Target, the 8-oxo-dGTP pyrophosphatase MutT (NUDIX family) from Acidocella aromatica: MAVPLTEAELRRRLPPGFGHARLSAPRHKPAAVLVALEPERGVWLTRRAAAMPSHAGQVSFPGGKIEPQDDSPEAAALREAQEEIGLDPGCVEILGRMDDHVTLTGFHIAPVIGLVPKNVQLRAEPGEVEEIFCLSFEVLLDPALPRRRRAVMSGRELAFYIWPHRDHVIWGATGEMLRRLALRLRGEE

Starting design, a 64-residue minibinder: MENYSEEYWKKKERKVIKLELKQIVKSIIEVINNPDYSEEEKIEESQQLLEYYKAVLQLLKQLQ

Predicted structure:
Amino acid sequence: MAVPLTEAELRRRLPPGFGHARLSAPRHKPAAVLVALEPERGVWLTRRAAAMPSHAGQVSFPGGKIEPQDDSPEAAALREAQEEIGLDPGCVEILGRMDDHVTLTGFHIAPVIGLVPKNVQLRAEPGEVEEIFCLSFEVLLDPALPRRRRAVMSGRELAFYIWPHRDHVIWGATGEMLRRLALRLRGEE
Amino acid sequence: MENYSEEYWKKKERKVIKLELKQIVKSIIEVINNPDYSEEEKIEESQQLLEYYKAVLQLLKQLQ
């Protein structure tokens, strides 16, 4: 059983100035996501509404494209989280960023780590988000997870990471970013 | 932990993998229609996306 991740423990595992790699992807759409950590609980995720024009029905962090009015990836992540799940930006403490993630489907994602209050009040925006759920730290840090699937692309092996949680399957960019978060929280990255 | 069968999870995995296949097709169309790409870049990017599509199909095959 994993030790509960208190606020103090989260700060210890994500200390000020923790570094991350930035990537250059000039033809990719810049995006930001909020990795919203609730102490003693887990990581907040969404399932996109079925009617969404892209990625319908997929599980993802709150987030979206960085818009011209956004002053930073952090600002974009907070704006999107407020729009999608009603998260008050004033309640979020930004701890830093994880490594950028570049998808083969055209996105360059800045994952922004934010600390949210215990018992945070969230509300799914109708038409954009079908469900809000919290992936527990127990699942995130389970050494038996994520499941790994492998494929060959252009003579190289690609790994795909899949998280089963309750009635959800999380994979793709979200699955990989969760894997990297888990490694960082364990002290393995 | 719930007593979920391997087939239950395989079904869920197939669903999300099929969603990724649909997204890859959308990405190919976006590349083809992107005025900032030269014709050579459109061919190269589309071919890379098709190789990715083939890799994701391997995952469906593993889940049969």

The binder laid two helices across a surface of strands and loops. Helix 1 covered target I162, P164, V169 and W171 and continued past H55, T105 and K29. The connecting loop met target R27, and helix 2 ran back over target L104, M153, F160 and the strand from R149 to V152.

All structures and binding outcomes here were computed predictions, not measurements. A script chose the changes, and each variant was compared with the best design so far, called the parent sequence.

## Variant 1: E13L, L19Q, Q23E

Binder E13 had formed salt bridges with target R147 and R149 and touched I162. Binder L19 had rested on target Q58, and binder Q23 on target H55 and T105. The variant was predicted to bind more avidly than the starting design and became the parent sequence.

L13 gave up the salt bridges and contacted target I162, V169 and W171, while Q19 and E23 hydrogen-bonded to the target backbone at A56 and H55, respectively. Leucine plausibly suited the nonpolar patch, although its contribution could not be separated from that of the new hydrogen bonds.

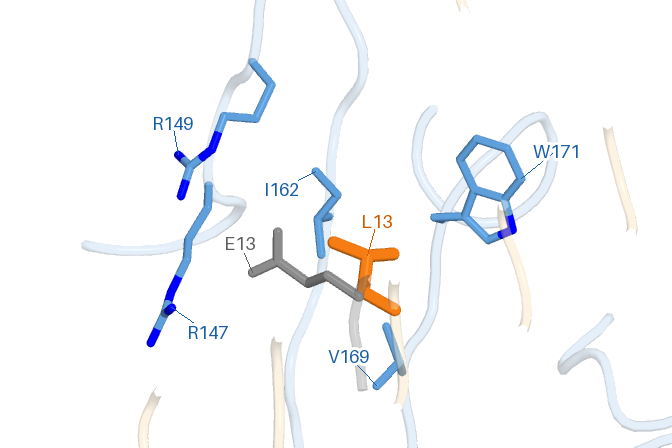
E13L is shown with target R147, R149, I162, V169 and W171 (old side chain gray, new side chain orange, target residues blue). In every panel, a dashed line is a polar contact in that particular model; the discussion ignores those that don't recur across predictions.

## Variant 2: L13M, L49M

Binder L13 had occupied the nonpolar patch, and L49 had only grazed target L104 and T105. Predicted binding was judged equivalent to that of the parent sequence, which was retained.

M13 reached the same target residues, I162, V169 and W171, and binder M49 remained peripheral. Exchanging hydrophobic side chains of similar size apparently mattered little.

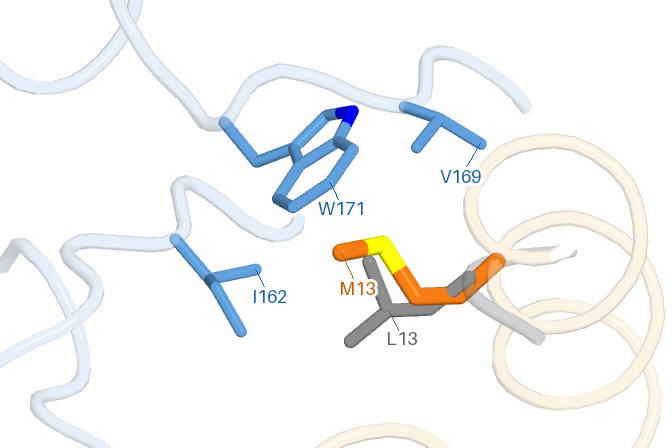
L13M is shown with target I162, V169 and W171.

## Variant 3: W9Y, I32L, L59I

Binder W9 had lain against target P164, and binder L59 against target R149, F160 and W171; I32 had made no consistent contact. The variant was predicted to be affinity-preserving and was not carried forward.

Y9 kept target P164 and hydrogen-bonded to the backbone of R166. I59 lost target W171 but gained R150 and A151, and binder L32 stayed off the interface. Gains and losses may have canceled.

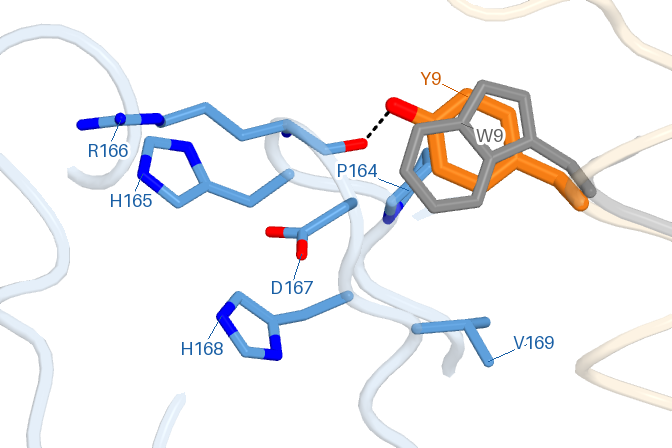
W9Y is shown with target P164 through V169.

## Variant 4: I17V, I24L, A55I

Binder I17 had contacted target W171. I24 had brushed target T105, and A55 had sat just within reach of target A151, V152, M153, L158 and F160. The computed comparison came out worse for the variant, and the parent sequence stood.

V17 still met target W171, L24 had no regular partner, and I55 pressed on target M153 and F160. Binder S27 and E30 lost their polar links to target T105 and K29. Extra bulk at position 55 may have disturbed the fit, though the other changes could also have contributed.

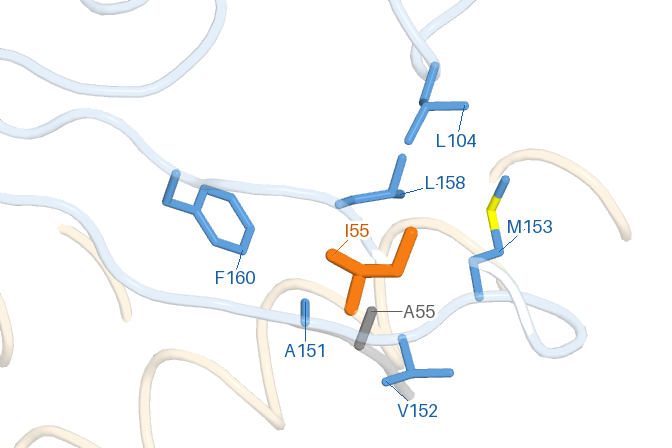
A55I is shown with target L104, A151, V152, M153, L158 and F160.

## Variant 5: I17L, D36W, E51L

Binder I17 and E51 had rested on target W171 and M153, respectively, and the backbone of D36 had hydrogen-bonded to target R27. Once the changes were introduced, the modeled interaction weakened, and they were discarded.

L17 kept target W171, but W36 lost the backbone bond and L51 only skimmed target M153 and R156. The polar links of binder S27 and E30 disappeared again. Hydrophobic replacements for the two acidic residues seemed to find little surface to bury.

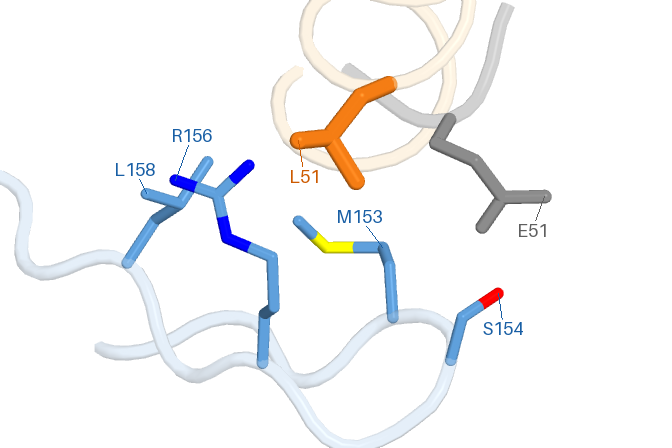
E51L is shown with target M153, S154, R156 and L158.

## Variant 6: W9Y, S46V

Binder W9 had touched target P164, whereas S46 had lacked a stable target partner. Together the changes improved the predicted affinity, and both entered the parent sequence.

Y9 contacted target P164 and D167 and hydrogen-bonded to the backbone of H168, while binder K12 gained a salt bridge with target D167. V46 stayed off the interface. The tyrosine hydroxyl may suit this stretch of accessible backbone, but W9Y had also appeared in the neutral variant 3, so the contacts did not settle which change helped.

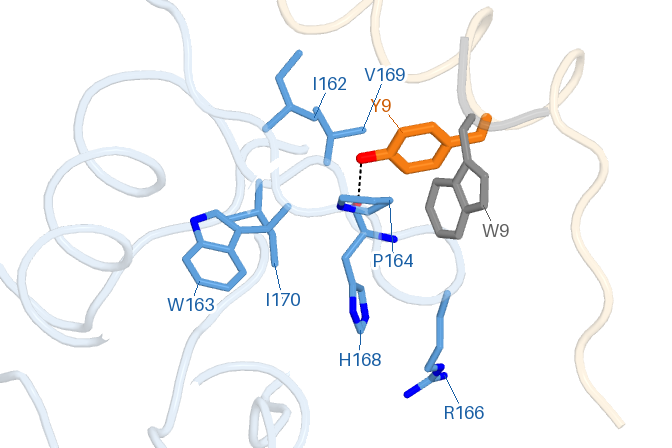
W9Y is shown with target I162, P164, R166, H168 and V169.

## Variant 7: E2Y, I17F, S27Q

Binder E2 had formed a salt bridge with target R166, I17 had contacted target W171, and S27 had hydrogen-bonded to the backbone of target T105. The variant was expected to bind less avidly than the parent sequence and was dropped.

Y2 had no lasting contact, F17 remained on target W171, and Q27 touched target T105 without the hydrogen bond. The lost polar interactions offered a plausible explanation, with glutamine perhaps too long to stand in for serine.

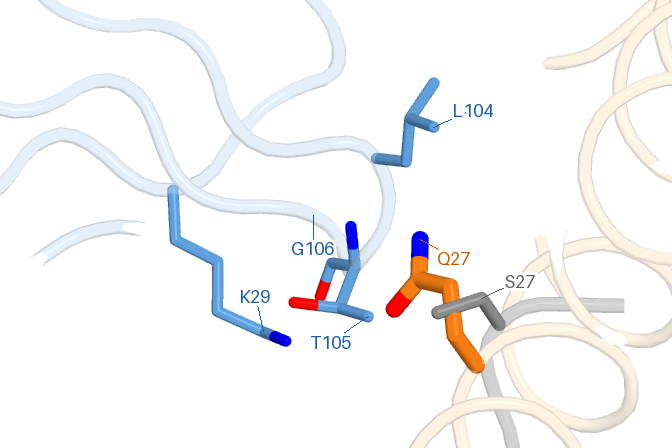
S27Q is shown with target K29, L104, T105 and G106.

## Variant 8: A55F, Q58E

Binder A55 had loosely faced target A151, V152, M153, L158 and F160. Binder Q58 had touched target A151 and hydrogen-bonded to the backbone of V152. Predicted binding was judged far worse, and the parent sequence was kept.

F55 engaged that whole surface, while E58 kept target A151 but lost the hydrogen bond. The ring may have wedged into too small a space, and charged glutamate, unlike glutamine, cannot donate a side-chain hydrogen bond to a backbone carbonyl.

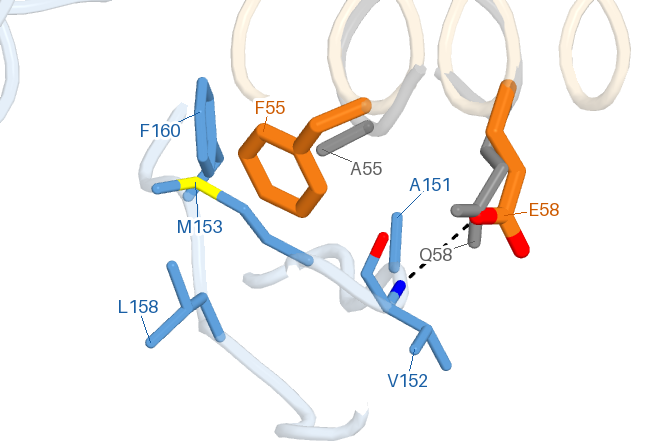
Binder A55F and Q58E are shown with target A151, V152, M153, L158 and F160.

## Variant 9: Y8I, E51K

Binder Y8 had grazed target D167, and E51 had lain against target M153 while hydrogen-bonding to the backbone of S154. The variant was computed to be affinity-lowering and was set aside.

I8 made no steady contact, and K51 retained target M153 without the hydrogen bond. The charge reversal may have been unfavorable near target R156, although it was not tested alone.

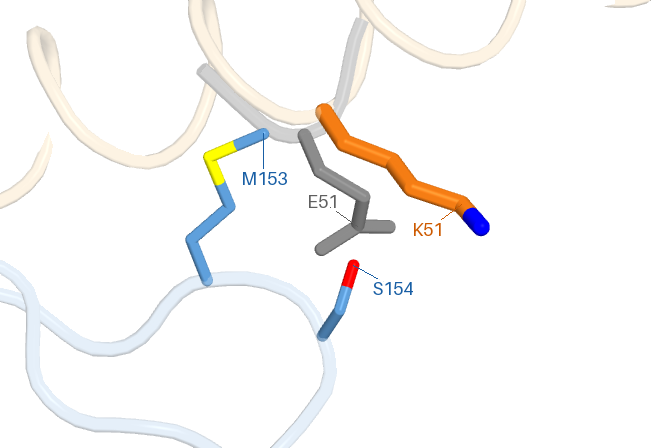
E51K is shown with target M153 and S154.

## Variant 10: K12L, I17T, E20Q

Binder K12 had touched target V169 and held D167 through a salt bridge and a hydrogen bond to its backbone. Binder I17 and E20 had both contacted target W171. The prediction came out far worse than for the parent sequence, which remained in place.

The binder shifted on the target. L12 met target I162 and V169, T17 left target W171 and scarcely reached F160, and Q20 lay on target F160 and W171. Removing a polar anchor and a hydrophobic contact together probably unseated helix 1.

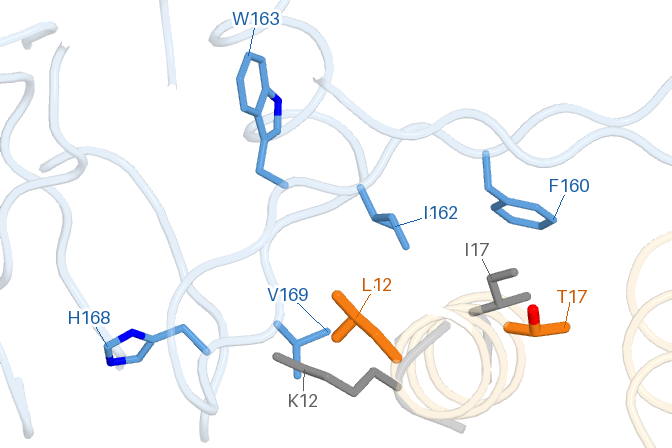
K12L and I17T are shown with target F160, I162, W163, H168 and V169, with the old binder laid onto the new pose.

## Variant 11: L13F, E23H, E51D

Binder L13 had contacted target I162 and V169, E23 had touched target H55, and E51 had engaged target M153 and S154. With these changes the modeled interaction persisted essentially unaltered, so the parent sequence was retained.

F13 added target W171, H23 added target T105, and D51 kept target M153 while hydrogen-bonding to S154. Position 13 thus appeared to tolerate several hydrophobic shapes, and position 51 a shorter acid.

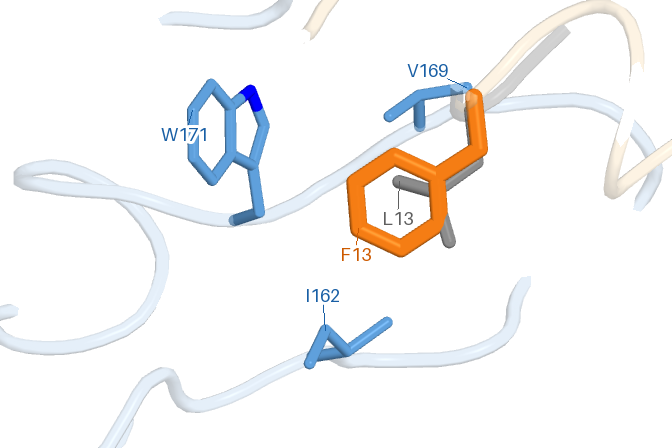
L13F is shown with target I162, V169 and W171.

## Variant 12: A55K, V56F

Binder A55 had lightly touched the surface around target M153, and V56 had rested on target F160. The changes severely compromised the predicted affinity and were rejected.

The binder could not be placed reliably, so no new contacts could be assigned. Two larger side chains, one charged, may have prevented helix 2 from settling on this largely nonpolar surface.

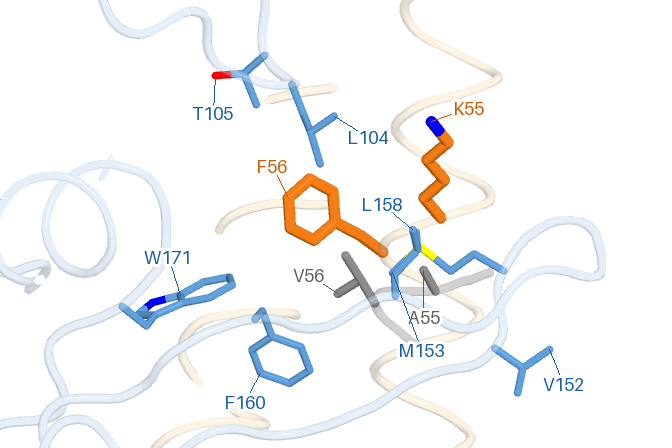
V56F and A55K are shown with target L104, M153, L158, F160 and W171.

## Variant 13: E30D, D36P

Binder E30 had formed a salt bridge with target K29, and the backbone of D36 had bonded to target R27. The variant was predicted to bind less avidly than the parent sequence and was not adopted.

D30 preserved the salt bridge, whereas P36 lost the backbone bond, and binder Y9 and K12 lost some interactions around target D167. Proline may have reshaped the connecting loop, though a cost from the shorter acid could not be excluded.

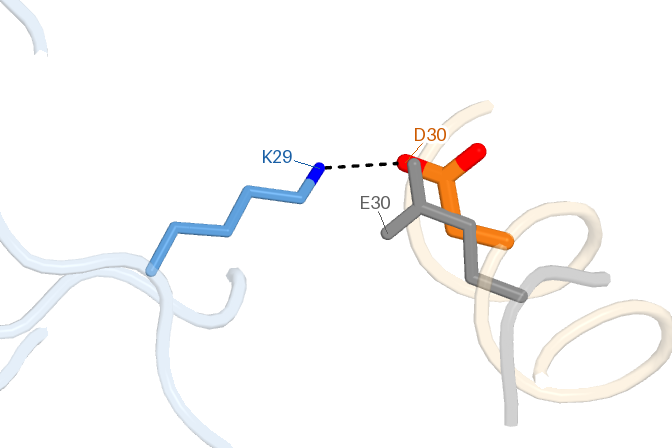
E30D is shown with target K29.

## Variant 14: Y4F, Q48R

Binder Y4 had leaned on target R166 and D167, and binder Q48 on target L104. Computed binding was judged equivalent, and the parent sequence stayed as it was.

F4 no longer held the target, while R48 hydrogen-bonded to the backbone of target L104. Either the effects offset each other or neither position mattered much.

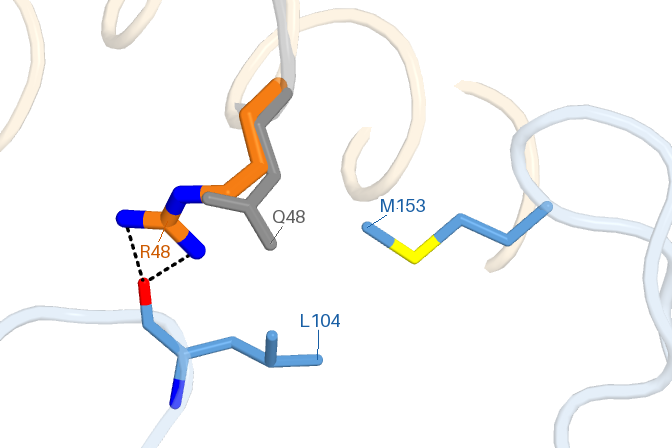
Q48R is shown with target L104 and M153.

## Variant 15: V16F, E40K

Binder V16 had contacted target Q58 and V169; binder E40 had made no regular contact. The variant was predicted to be affinity-enhancing and became the parent sequence.

F16 kept both partners and extended to target G57 and W171, while K40 remained off the interface. The ring probably filled space that valine had left open, although an indirect effect of the charge reversal remained possible.

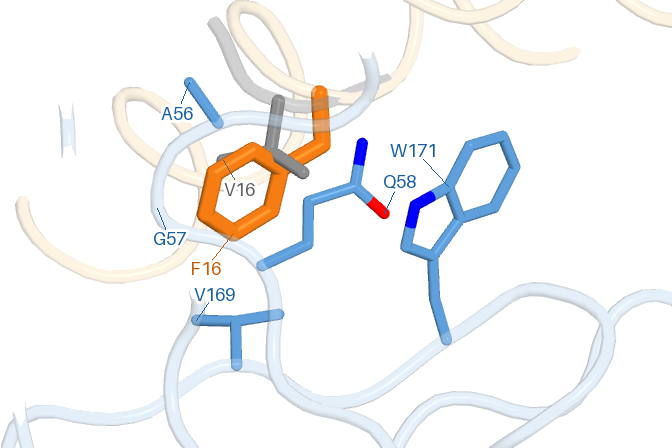
V16F is shown with target A56, G57, Q58, V169 and W171.

## Variant 16: S27K, E41L, V56R

Binder S27 had hydrogen-bonded to the backbone of target T105, E41 had formed a salt bridge with target R27, and V56 had touched target F160. Predicted binding came out far worse, and the changes were discarded.

Each new side chain touched the same partner, but both polar interactions vanished, as did those of binder E30 and D36 with target K29 and R27. Added positive charge near these basic residues, and an arginine against the nonpolar target F160, were both plausible causes.

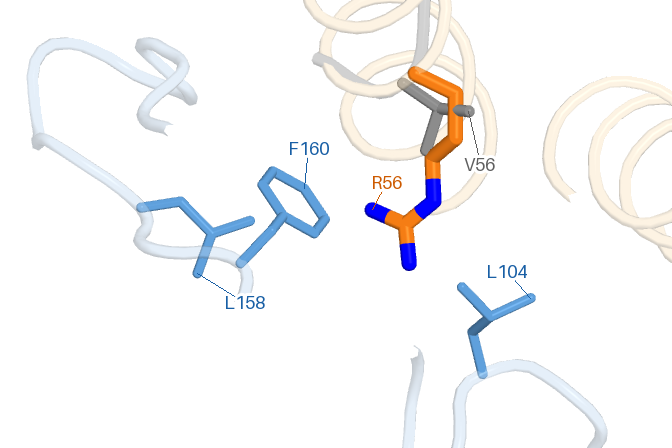
V56R is shown with target L104, L158 and F160.

## The resulting design

The best design was variant 15: MENYSEEYYKKKLRKFIKQELKEIVKSIIEVINNPDYSEKEKIEEVQQLLEYYKAVLQLLKQLQ

It carried W9Y, E13L, V16F, L19Q, Q23E, E40K and S46V. Its interface was modeled with confidence, and it was predicted to bind far better than the starting design.

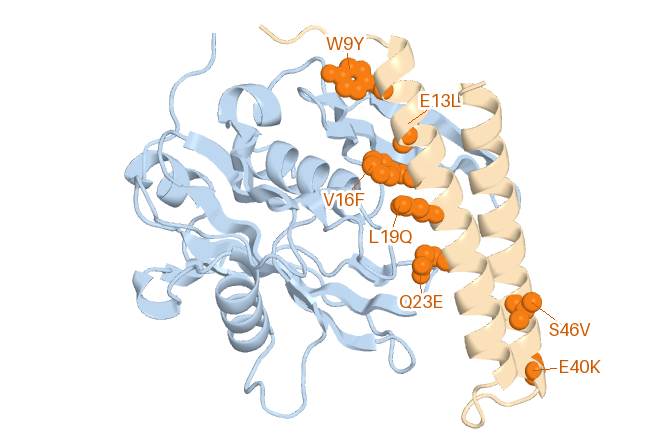
The final complex is shown with the target pale blue, the binder pale orange and the side chains that differ from the start as orange spheres.

On helix 1, the predictions favored hydrophobic side chains over target I162, V169 and W171: leucine, methionine or phenylalanine at binder position 13, phenylalanine at 16 and isoleucine at 17. Around these, they favored residues able to hydrogen-bond to the target backbone, namely binder Y9, K12, Q19 and S27. Binder E30, E41 and the backbone of D36 complemented the basic target residues K29 and R27.

On helix 2, the favored designs kept binder Y52, V56 and L59 over target F160, with an acid at binder position 51, a small alanine at 55 and glutamine at 58. Because changes always came in groups, these preferences remained inferences. The predictions argued against bulk or positive charge at positions 55 and 56, against replacing I17 or D36, and against stripping the polar anchors from the edges of the hydrophobic interface.